# An Antibody Fv Against the Sulfur Carrier Subunit of Molybdopterin Synthase: Effects of Side-Chain Changes

Target, molybdopterin synthase sulfur carrier subunit (Paracoccaceae): MVEINLWSGLRRLAGDQVVIPVTGSTVRAILDALVAAHPALAPVIKAGVSVSVNGEIVTDLNAPVAETDEVYLIQRIKGG

Starting Fv, VH then VL: VH: EVQLVESGGGLVQPGGSLRLSCAASGFTLSSVDNSWVRQAPGKGLEWVATISQDGKSTYYLDSVKGRFTISRDSSKNTLYLQMNSLRAEDTAVYYCAPEDYNAFMYWGQGTLVTVSS VL: DIQMTQSPSSLSASVGDRVTITCKASQNIRRSVAWYQQKPGKAPKTLIYLATLLQTGVPSRFSGSGSGTDFTLTISSLQPEDFATYFCLQDYKDPFTFGQGTKVEIK

Predicted structure:
């Protein structure tokens, strides 16, 4: 399973879980699996998040993700 | 552009109260968690309090718990810190710091609170 | 609570020098470290987040490294505007805690 590391705001919505394991092989698939497992996160994730894979920001939702990858979600404040 | 304007600081005696405000523009405060961070004159930074984006949870530094209350008015896009039973060690510049990019990416210019007799 | 031990507390350097500042966390905090620059009378400015990611608008001479417990901020060629105090922050869990700061001064 891919370990998704949450930022503090998502942790607080997810019962203080730091990491959530999900099944998926693309950025899109792991985000969809995260929302399915934790519906409370859906509004934040649907509003838009950035993803860091192995220390690099990944913008392509079809980018591959391996189970050994370090995956971090990054919240973006949307300007006005 | 994102702007954060803190206000409500001033001189107060020990045991007194103040209410700090942080007016945000360029984004919606309820889209992120919001925090207050303080810095005593000539000292380092200290996290004080956080309110969750959905407003259901609040978190406090142990030394302020029970004395300070963080809150938010979404209709005014404004974050508040109610500070009661103020002590000399609460003297600091207080910054409004919404959480972005897994950290405090935006900071206001701060408002000074001085607690002295 | 997670302690962030920052070193050195101050250093003197010349323009052009390579400067290294470290933070050590009292427990594994993965990549949950940010670095801030603060000039006197100003609010902190974010340099680095998630240990290694450069904030938009920050010069490429700044870099961050580390994961787990040991983290480093590096300035590859110090410029006159880089004389400031630098702080690390852990945002792994509440309460968030800062290192005590490193003042970088002109030699």
């Amino acid at each position: 399973m891919v370990e998704i590391n949450l930022w503090s705001g998502l942790r607080r919505l997810a019962g203080d879980q730091v990491v959530i394991p999900v099944t998926g092989s693309t950025v899109r698939a792991i985000l969809d699996a995260l929302v399915a497992a934790h519906p409370a996160l859906a509004p934040v994730i649907k509003a838009g998040v950035s993803v860091s894979v192995n220390g690099e920001i990944v913008t392509d939702l079809n980018a591959p993700v391996a189970e050994t990858d370090e995956v971090y979600l990054i919240q973006r404040i949307k300007g006005g | 552009e994102v702007q954060l304007v803190e206000s409500g600081g001033g001189l107060v005696q020990p045991g007194g109260s103040l209410r700090l405000s942080c007016a945000a523009s360029g984004f919606t405060l309820s889209s992120v968690d919001n925090s207050w961070v303080r810095q005593a004159p000539g000292k380092g930074l200290e996290w004080v309090a956080t309110i969750s984006q959905d407003g259901k949870s609040t978190y406090y530094l142990d030394s302020v718990k029970g004395r300070f209350t963080i809150s938010r008015d979404s209709s005014k896009n404004t974050l508040y810190l109610q500070m009661n039973s103020l002590r000399a060690e609460d003297t600091a510049v207080y910054y409004c710091a919404p959480e972005d990019y897994n950290a405090f990416m935006y900071w206001g210019q701060g408002t000074l609170v001085t607690v002295s007799s | 609570d997670i302690q962030m031990t920052q070193s050195p507390s101050s250093l003197s350097a010349s323009v052009g020098d390579r400067v290294t500042i470290t933070c050590k966390a009292s427990q594994n905090i993965r990549r949950s470290v940010a670095w801030y620059q603060q000039k006197p009378g100003k609010a902190p400015k974010t340099l680095i987040y998630l240990a290694t990611l450069l904030q938009t608008g920050v010069p490429s001479r700044f870099s961050g490294s580390g994961s787990g417990t040991d983290f480093t901020l590096t300035i590859s060629s110090l410029q006159p505007e880089d004389f400031a105090t630098y702080f690390c922050l852990q945002d792994y869990k509440d309460p968030f805690t800062f290192g005590q700061g490193t003042k970088v001064e002109i030699k």

The target is a small protein whose C-terminal Gly-Gly tail carries sulfur for molybdenum cofactor synthesis. All structures here were modeled, and every statement about binding is a computed prediction from a score of the modeled interface, not a measurement. Residues are numbered sequentially along each chain.

The modeled site combined the target's C-terminal stretch (Gln75 to Gly80), the neighboring strand residues Tyr72 to Ile74, and a basic patch at Arg11 and Arg12. In the starting design, VH covered mainly the tail: Phe27, Val32, Pro98, Asp100 and Tyr106 all packed against target Ile77. VH Asp33 and Glu99 formed salt bridges with target Arg12. VL lay over the strand and the basic patch, with Arg30 hydrogen-bonded to target Asn5, Arg31 paired with target Glu70, and Leu50 against target Tyr72 and Ile74.

Each round below was compared with the baseline, meaning the best design up to that point.

## 1. VH Asp100→Leu and VH Tyr106→Leu

Both changes fell in CDR-H3. Asp100 had packed on target Arg76 and Ile77 and hydrogen-bonded to the backbone of Ile77, while Tyr106 had packed on Ile77. The pair was predicted to be tolerated, with no real gain or loss, and the baseline stayed as it was. Leu100 still packed on Ile77, but Leu106 made no steady contact, and the backbone pairing of VH Tyr101 with target Gln75 disappeared. Greasy contact from Leu100 may have offset those losses.

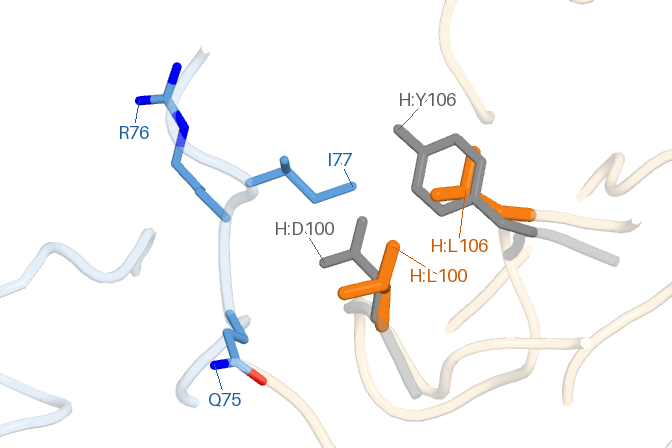
VH Asp100→Leu and Tyr106→Leu near target Gln75, Arg76 and Ile77, with old side chains in gray, new ones in orange and target residues in blue. Here and below, any dashes link polar atoms that lie close in one sampled model; a bond that most other predictions lack is treated as absent in the text.

## 2. VH Tyr101→Phe and VL Asp91→Ser

VH Tyr101, in CDR-H3, had packed on target Ile74, Gln75 and Arg76 and paired backbone to backbone with Gln75. VL Asp91, in CDR-L3, had used its backbone to hydrogen-bond target Arg11. Together the changes were predicted to impair binding, so the baseline was kept. Both backbone bonds survived, but Phe101 packed only on Ile74. The loss of side-chain contact with the tail is a plausible cause, although the removal of the acid at VL 91 could also have contributed.

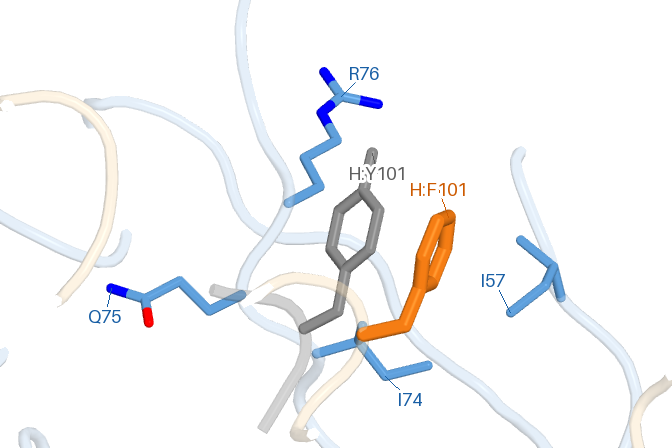
VH Tyr101→Phe beside target Ile57, Ile74, Gln75 and Arg76.

## 3. VH Tyr101→Met and VL Tyr92→Glu

The same VH tyrosine was replaced again, this time alongside VL Tyr92 in CDR-L3, which had packed on target Val18 and bonded through its backbone to Arg11. This combination was expected to hurt, and it was not carried forward. Met101 kept Ile74 and Arg76 but no longer packed on Gln75, and Glu92 gave up Val18 while retaining the backbone bond. Swapping an aromatic ring for a charged group probably suited the nonpolar Val18 poorly, but the share of each change is unknown.

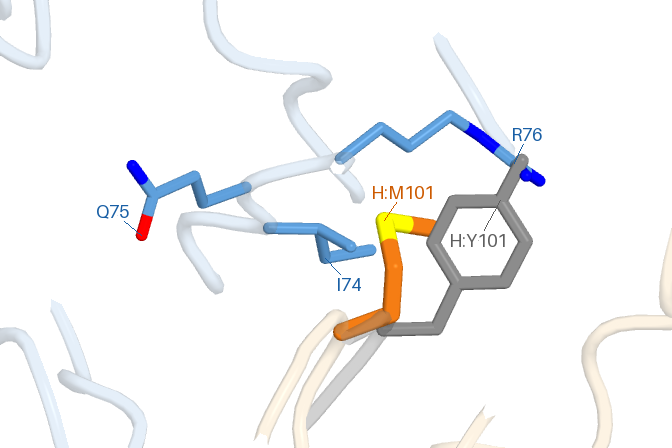
VH Tyr101→Met beside target Ile74, Gln75 and Arg76.

## 4. VH Val32→Tyr and VH Asp100→Ala

VH Val32, in CDR-H1, had packed on target Gln75 and Ile77. Asp100 had touched Arg76 and Ile77 and bonded to the backbone of Ile77. The pair was predicted to bind far better, and it became the new baseline. Tyr32 now packed on Gln75, Arg76 and Ile77, and its side chain hydrogen-bonded to the backbone of Arg76 and Lys78. Ala100 kept only Ile77, while Tyr101 gained packing on Ile77 and a bond to its backbone. These gains came despite the loss of the VH Glu99 salt bridge with Arg12. The larger, hydroxyl-bearing ring at position 32 likely helped, though the two changes were not separated.

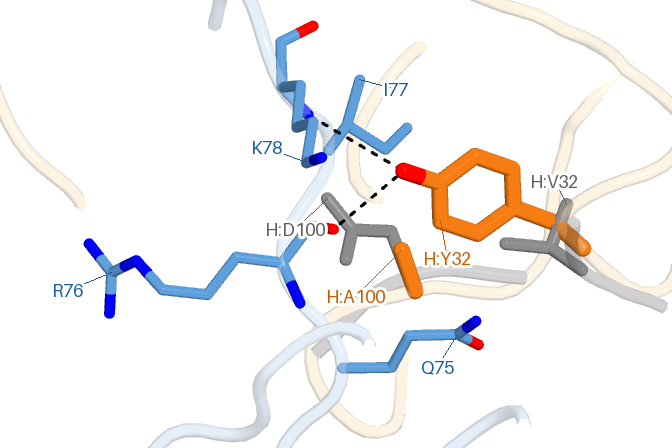
VH Val32→Tyr and Asp100→Ala around target Gln75, Arg76, Ile77 and Lys78.

## 5. VH Tyr101→Phe and VL Tyr92→Phe

In the new baseline, VH Tyr101 packed on target Ile74, Arg76 and Ile77, paired with the backbone of Gln75 and hydrogen-bonded to the backbone of Ile77. VL Tyr92 still packed on Val18 and bonded through its backbone to Arg11. Removing both hydroxyls was predicted to impair binding, and the baseline did not change. Phe92 preserved the contacts of its predecessor, whereas Phe101 lost its packing on Ile77 and the bond to that residue's backbone. The missing hydroxyl at VH 101 is therefore the likelier source of the loss.

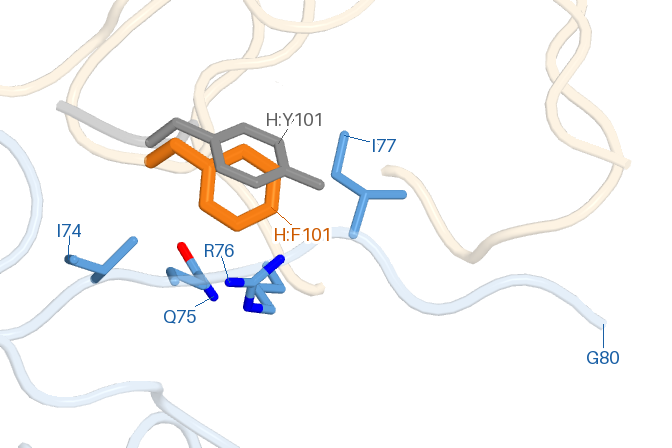
VH Tyr101→Phe near target Ile74, Gln75, Arg76, Ile77 and Gly80.

## 6. VL Leu50→Asn and VL Leu53→Arg

These neighbors in CDR-L2 had both made nonpolar contacts, Leu50 with target Tyr72 and Ile74, and Leu53 with target Ile57. The double change was predicted to be strongly damaging and was dropped. Asn50 kept Tyr72 but lost Ile74. Arg53 packed on Ile57 and Ile74 and bonded to the backbone of Gly55, yet across the interface VH Tyr101 lost its contacts with Ile77. Polar and charged groups probably fit this greasy patch less well than leucine.

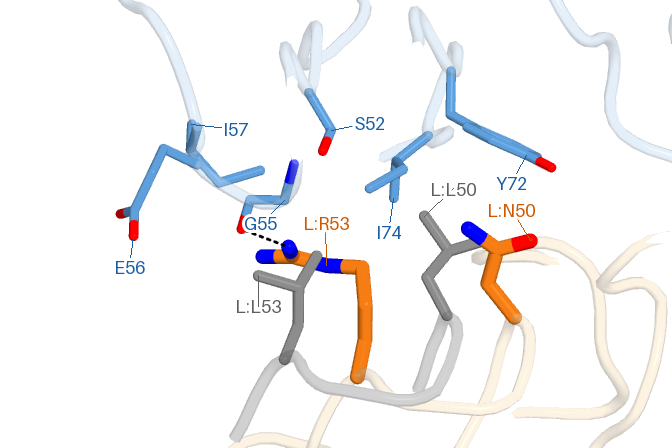
VL Leu50→Asn and Leu53→Arg among target Ser52, Gly55, Glu56, Ile57, Tyr72 and Ile74.

## 7. VL Asp91→Ala and VL Tyr92→Phe

In CDR-L3, Asp91 only grazed target Ser8 and Arg11 in the baseline, and Tyr92 packed on Val18 with a backbone bond to Arg11. The pair was predicted to be advantageous, and it was adopted as the baseline. Phe92 held on to both contacts, Ala91 lay lightly against Ser8, and VH Tyr59 no longer packed on Arg12. The listed contacts do not explain the gain. They do show that the hydroxyl at VL 92 was not needed to hold Val18.

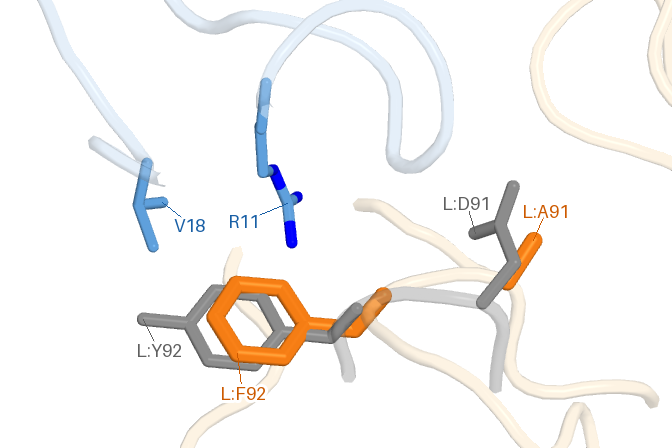
VL Asp91→Ala and Tyr92→Phe beside target Arg11 and Val18.

## 8. VH Gly26→Lys and VL Leu53→Arg

VH Gly26, in CDR-H1, sat at the fringe of target Lys78 and Gly79, and VL Leu53 packed on Glu56 and Ile57. The combination was expected to hurt badly, leaving the baseline in place. Lys26 found no steady partner. Arg53 again bonded to the backbone of Gly55 and packed on Ile57, but VH Tyr101 lost its backbone pairing with Gln75 and VH Pro98 its packing on Ile77. A positive charge near target Lys78 may have been unwelcome.

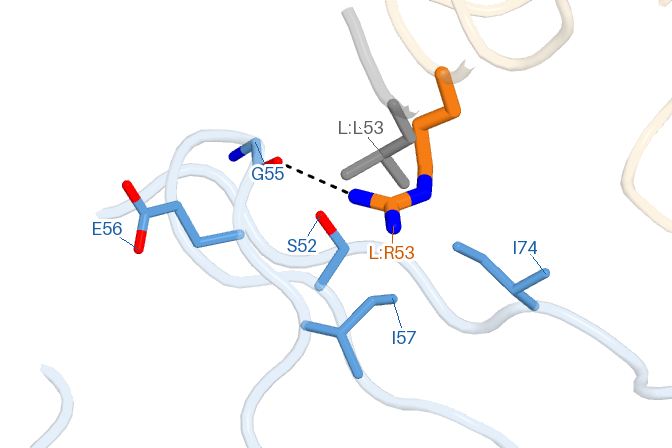
VL Leu53→Arg near target Ser52, Gly55, Glu56, Ile57 and Ile74.

## 9. VL Ser32→Thr and VL Phe96→Glu

VL Ser32, in CDR-L1, made slight contact with target Tyr72, while Phe96, in CDR-L3, packed on Ser8. The changes were predicted to be severely damaging and were not kept. Thr32 touched Tyr72 as lightly as before. Glu96 formed salt bridges with Arg11 and Arg12, so the contacts do not account for the result: the new charge pairing evidently did not compensate in the model.

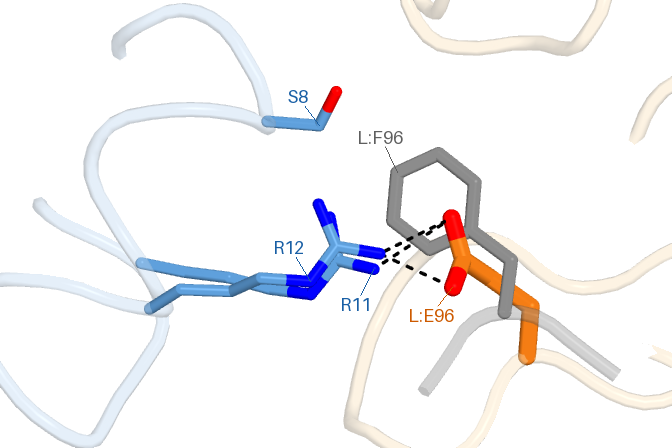
VL Phe96→Glu facing target Ser8, Arg11 and Arg12.

## 10. VL Leu50→Ile and VL Leu53→His

CDR-L2 was altered again, with Leu50 on target Tyr72 and Ile74 and Leu53 on Glu56 and Ile57. The pair was predicted to bind worse, and the baseline held. Ile50 reproduced the contacts of Leu50, and His53 even added a hydrogen bond to Ser52 and packing on Gly55. Elsewhere, VL Tyr49 lost Ile74, VL Phe96 lost Ser8, and VL Arg30 exchanged its bond with Asn5 for a salt bridge with Glu3. Those losses may matter, but the contacts give no clear explanation.

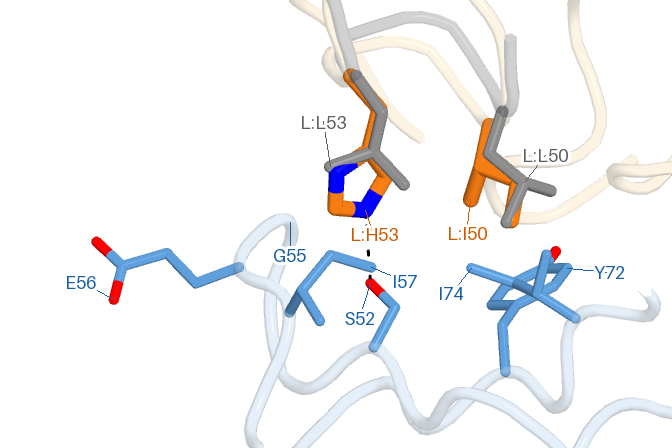
VL Leu50→Ile and Leu53→His among target Ser52, Gly55, Glu56, Ile57, Tyr72 and Ile74.

## 11. VH Phe27→Ala and VL Arg30→Tyr

VH Phe27, in CDR-H1, packed on target Ile77, and VL Arg30, in CDR-L1, hydrogen-bonded to Asn5. Changing both was predicted to be strongly damaging, so neither was carried forward. The model could not place either new side chain reliably. Alanine is much smaller than phenylalanine, and tyrosine lacks arginine's charge, so either change could have weakened the interface.

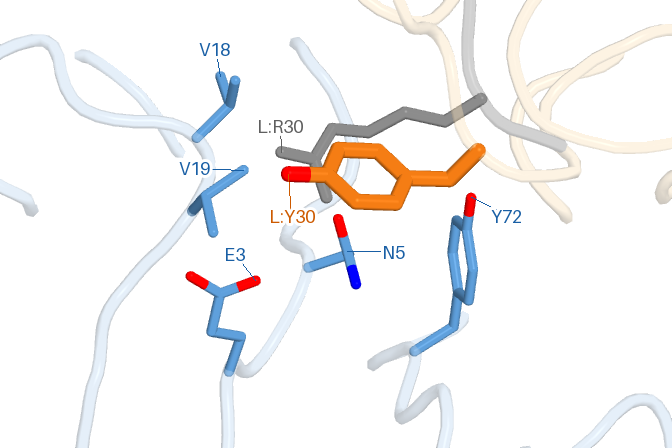
VL Arg30→Tyr near target Glu3, Asn5, Val18, Val19 and Tyr72.

## 12. VL Arg30→Val and VL Lys93→Thr

Arg30 was replaced once more, together with Lys93 of CDR-L3, which made only marginal contact with target Ser8 and Arg11. Binding was predicted to become far worse, and the baseline was retained. Again, neither replacement settled into a dependable position. A valine side chain cannot hydrogen-bond to Asn5, which is a likely part of the loss, though the effect of Lys93→Thr was not isolated.

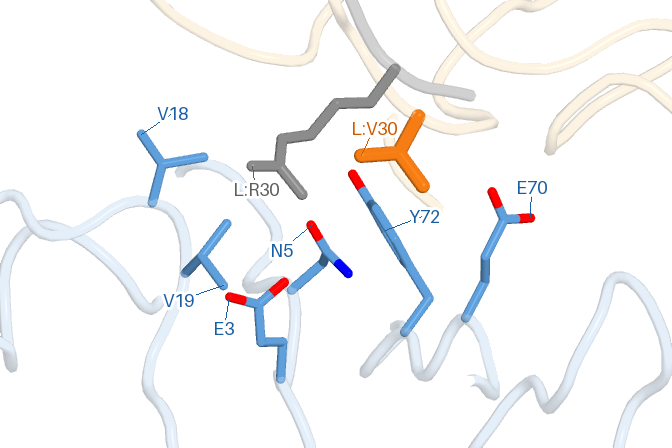
VL Arg30→Val near target Glu3, Asn5, Val18, Val19, Glu70 and Tyr72.

## 13. VH Gly26→Arg and VH Ser31→Leu

Both residues lay in CDR-H1: Gly26 brushed target Lys78 and Gly79, and Ser31 bonded through its backbone to Gln75. The changes were expected to hurt severely, and the baseline stood. Leu31 kept the backbone bond and added packing on Lys78, while Arg26 touched Gly79 and Gly80 only lightly. VH Tyr101 lost its backbone pairing with Gln75, and VH Pro98 its packing on Ile77. As with lysine, a positive charge at position 26 may have been unfavorable near Lys78.

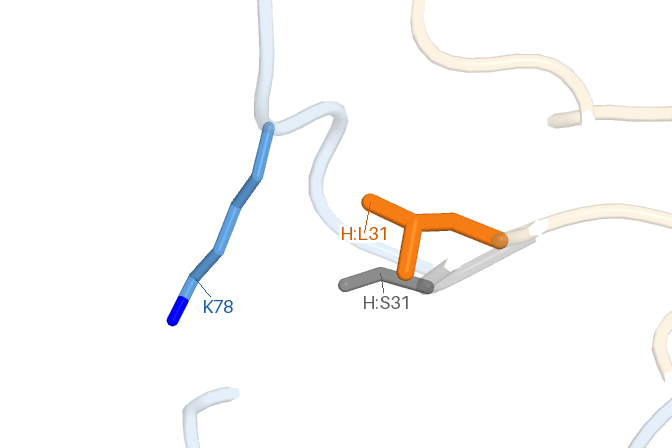
VH Ser31→Leu beside target Lys78.

## 14. VH Tyr32→Trp and VH Asp33→Ser

In the baseline, Tyr32 packed on target Gln75, Arg76 and Ile77 and hydrogen-bonded to the backbone of Arg76, while Asp33 held a salt bridge with Arg12. This pair was predicted to be highly damaging and was rejected. Trp32 packed only on Ile77, and Ser33 merely skimmed Gly9. Serine has no charge to pair with Arg12, and tryptophan lacks the tyrosine hydroxyl; both probably counted.

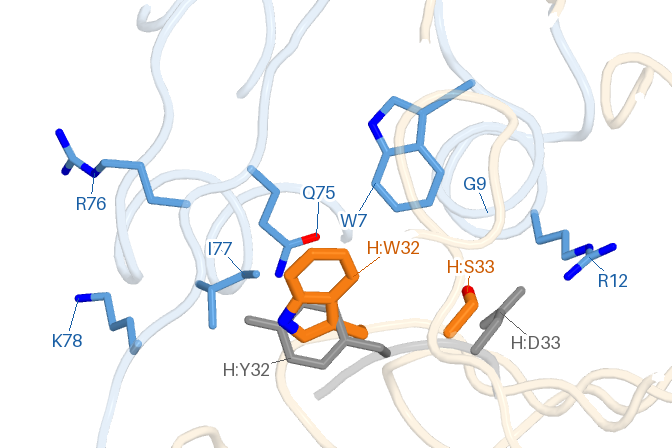
VH Tyr32→Trp and Asp33→Ser among target Trp7, Gly9, Arg12, Gln75, Arg76, Ile77 and Lys78.

## 15. VH Tyr32→Met and VL Phe92→Gln

Here Tyr32 was replaced alongside VL Phe92, which packed on target Val18 and bonded through its backbone to Arg11. The result was predicted to bind far worse, and the baseline was unchanged. Met32 kept only Ile77, whereas Gln92 maintained both of the earlier contacts. VH Tyr101 also lost its backbone pairing with Gln75. Losing the aromatic ring and hydroxyl at VH 32 is the more visible defect, but Gln92 cannot be cleared.

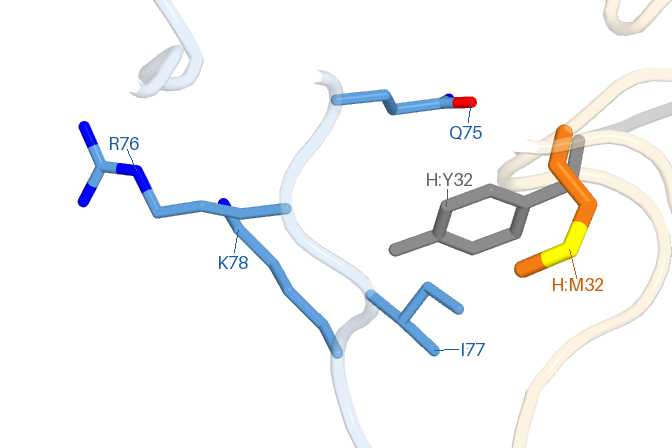
VH Tyr32→Met beside target Gln75, Arg76, Ile77 and Lys78.

## 16. VH Tyr59→Gln and VL Ser32→Tyr

VH Tyr59, in CDR-H2, just reached target Arg12, and VL Ser32 lightly touched Tyr72. The two changes were predicted to improve binding, and they entered the baseline. Gln59 made no steady contact, but VL Tyr32 packed on Tyr72 and hydrogen-bonded to the backbone of Leu6. VL Arg31 no longer packed on Glu70. The larger aromatic side chain at VL 32 offers a likely reason for the gain.

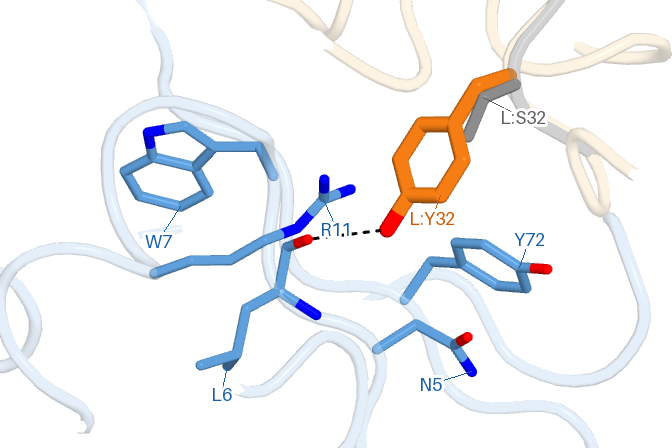
VL Ser32→Tyr near target Asn5, Leu6, Trp7, Arg11 and Tyr72.

## Final design

The last baseline was the best design overall and was predicted to bind far better than the start. It carried VH Val32→Tyr, Tyr59→Gln and Asp100→Ala, with VL Ser32→Tyr, Asp91→Ala and Tyr92→Phe.

Final Fv, VH then VL: VH: EVQLVESGGGLVQPGGSLRLSCAASGFTLSSYDNSWVRQAPGKGLEWVATISQDGKSTQYLDSVKGRFTISRDSSKNTLYLQMNSLRAEDTAVYYCAPEAYNAFMYWGQGTLVTVSS VL: DIQMTQSPSSLSASVGDRVTITCKASQNIRRYVAWYQQKPGKAPKTLIYLATLLQTGVPSRFSGSGSGTDFTLTISSLQPEDFATYFCLQAFKDPFTFGQGTKVEIK

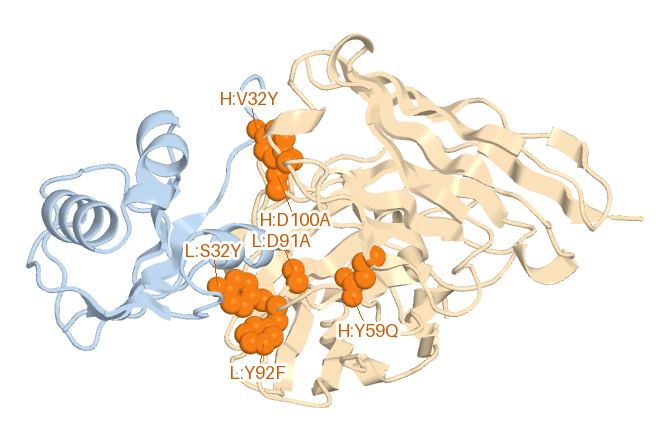
The whole final complex, with the target in pale blue, the binder in pale orange and side chains that differ from the start as orange spheres.

## What this target wants from a binder

The predictions favored a VH that grips the C-terminal tail with tyrosines. At VH 32, tyrosine was favored over valine, tryptophan and methionine. At VH 101, phenylalanine and methionine always accompanied a loss. Both tyrosines combined a ring with a hydroxyl able to reach the tail's backbone. Asp100 was dispensable, since leucine was tolerated and alanine was part of a large gain. VH Gly26 was best left alone, as lysine and arginine there both came with severe losses.

Over the strand, VL appeared to need leucine at 50 and 53, arginine at 30 and an aromatic residue at 92, with tyrosine favored at 32. Near the basic patch, the predictions supported keeping VH Asp33 and VL Phe96; an acid at VL 96 was part of a severe loss despite its new salt bridges.

Because every round changed two residues, these preferences remain provisional. The advice is to preserve the tail contacts, avoid charge in the leucine patch, and not to assume that an added contact means better predicted binding.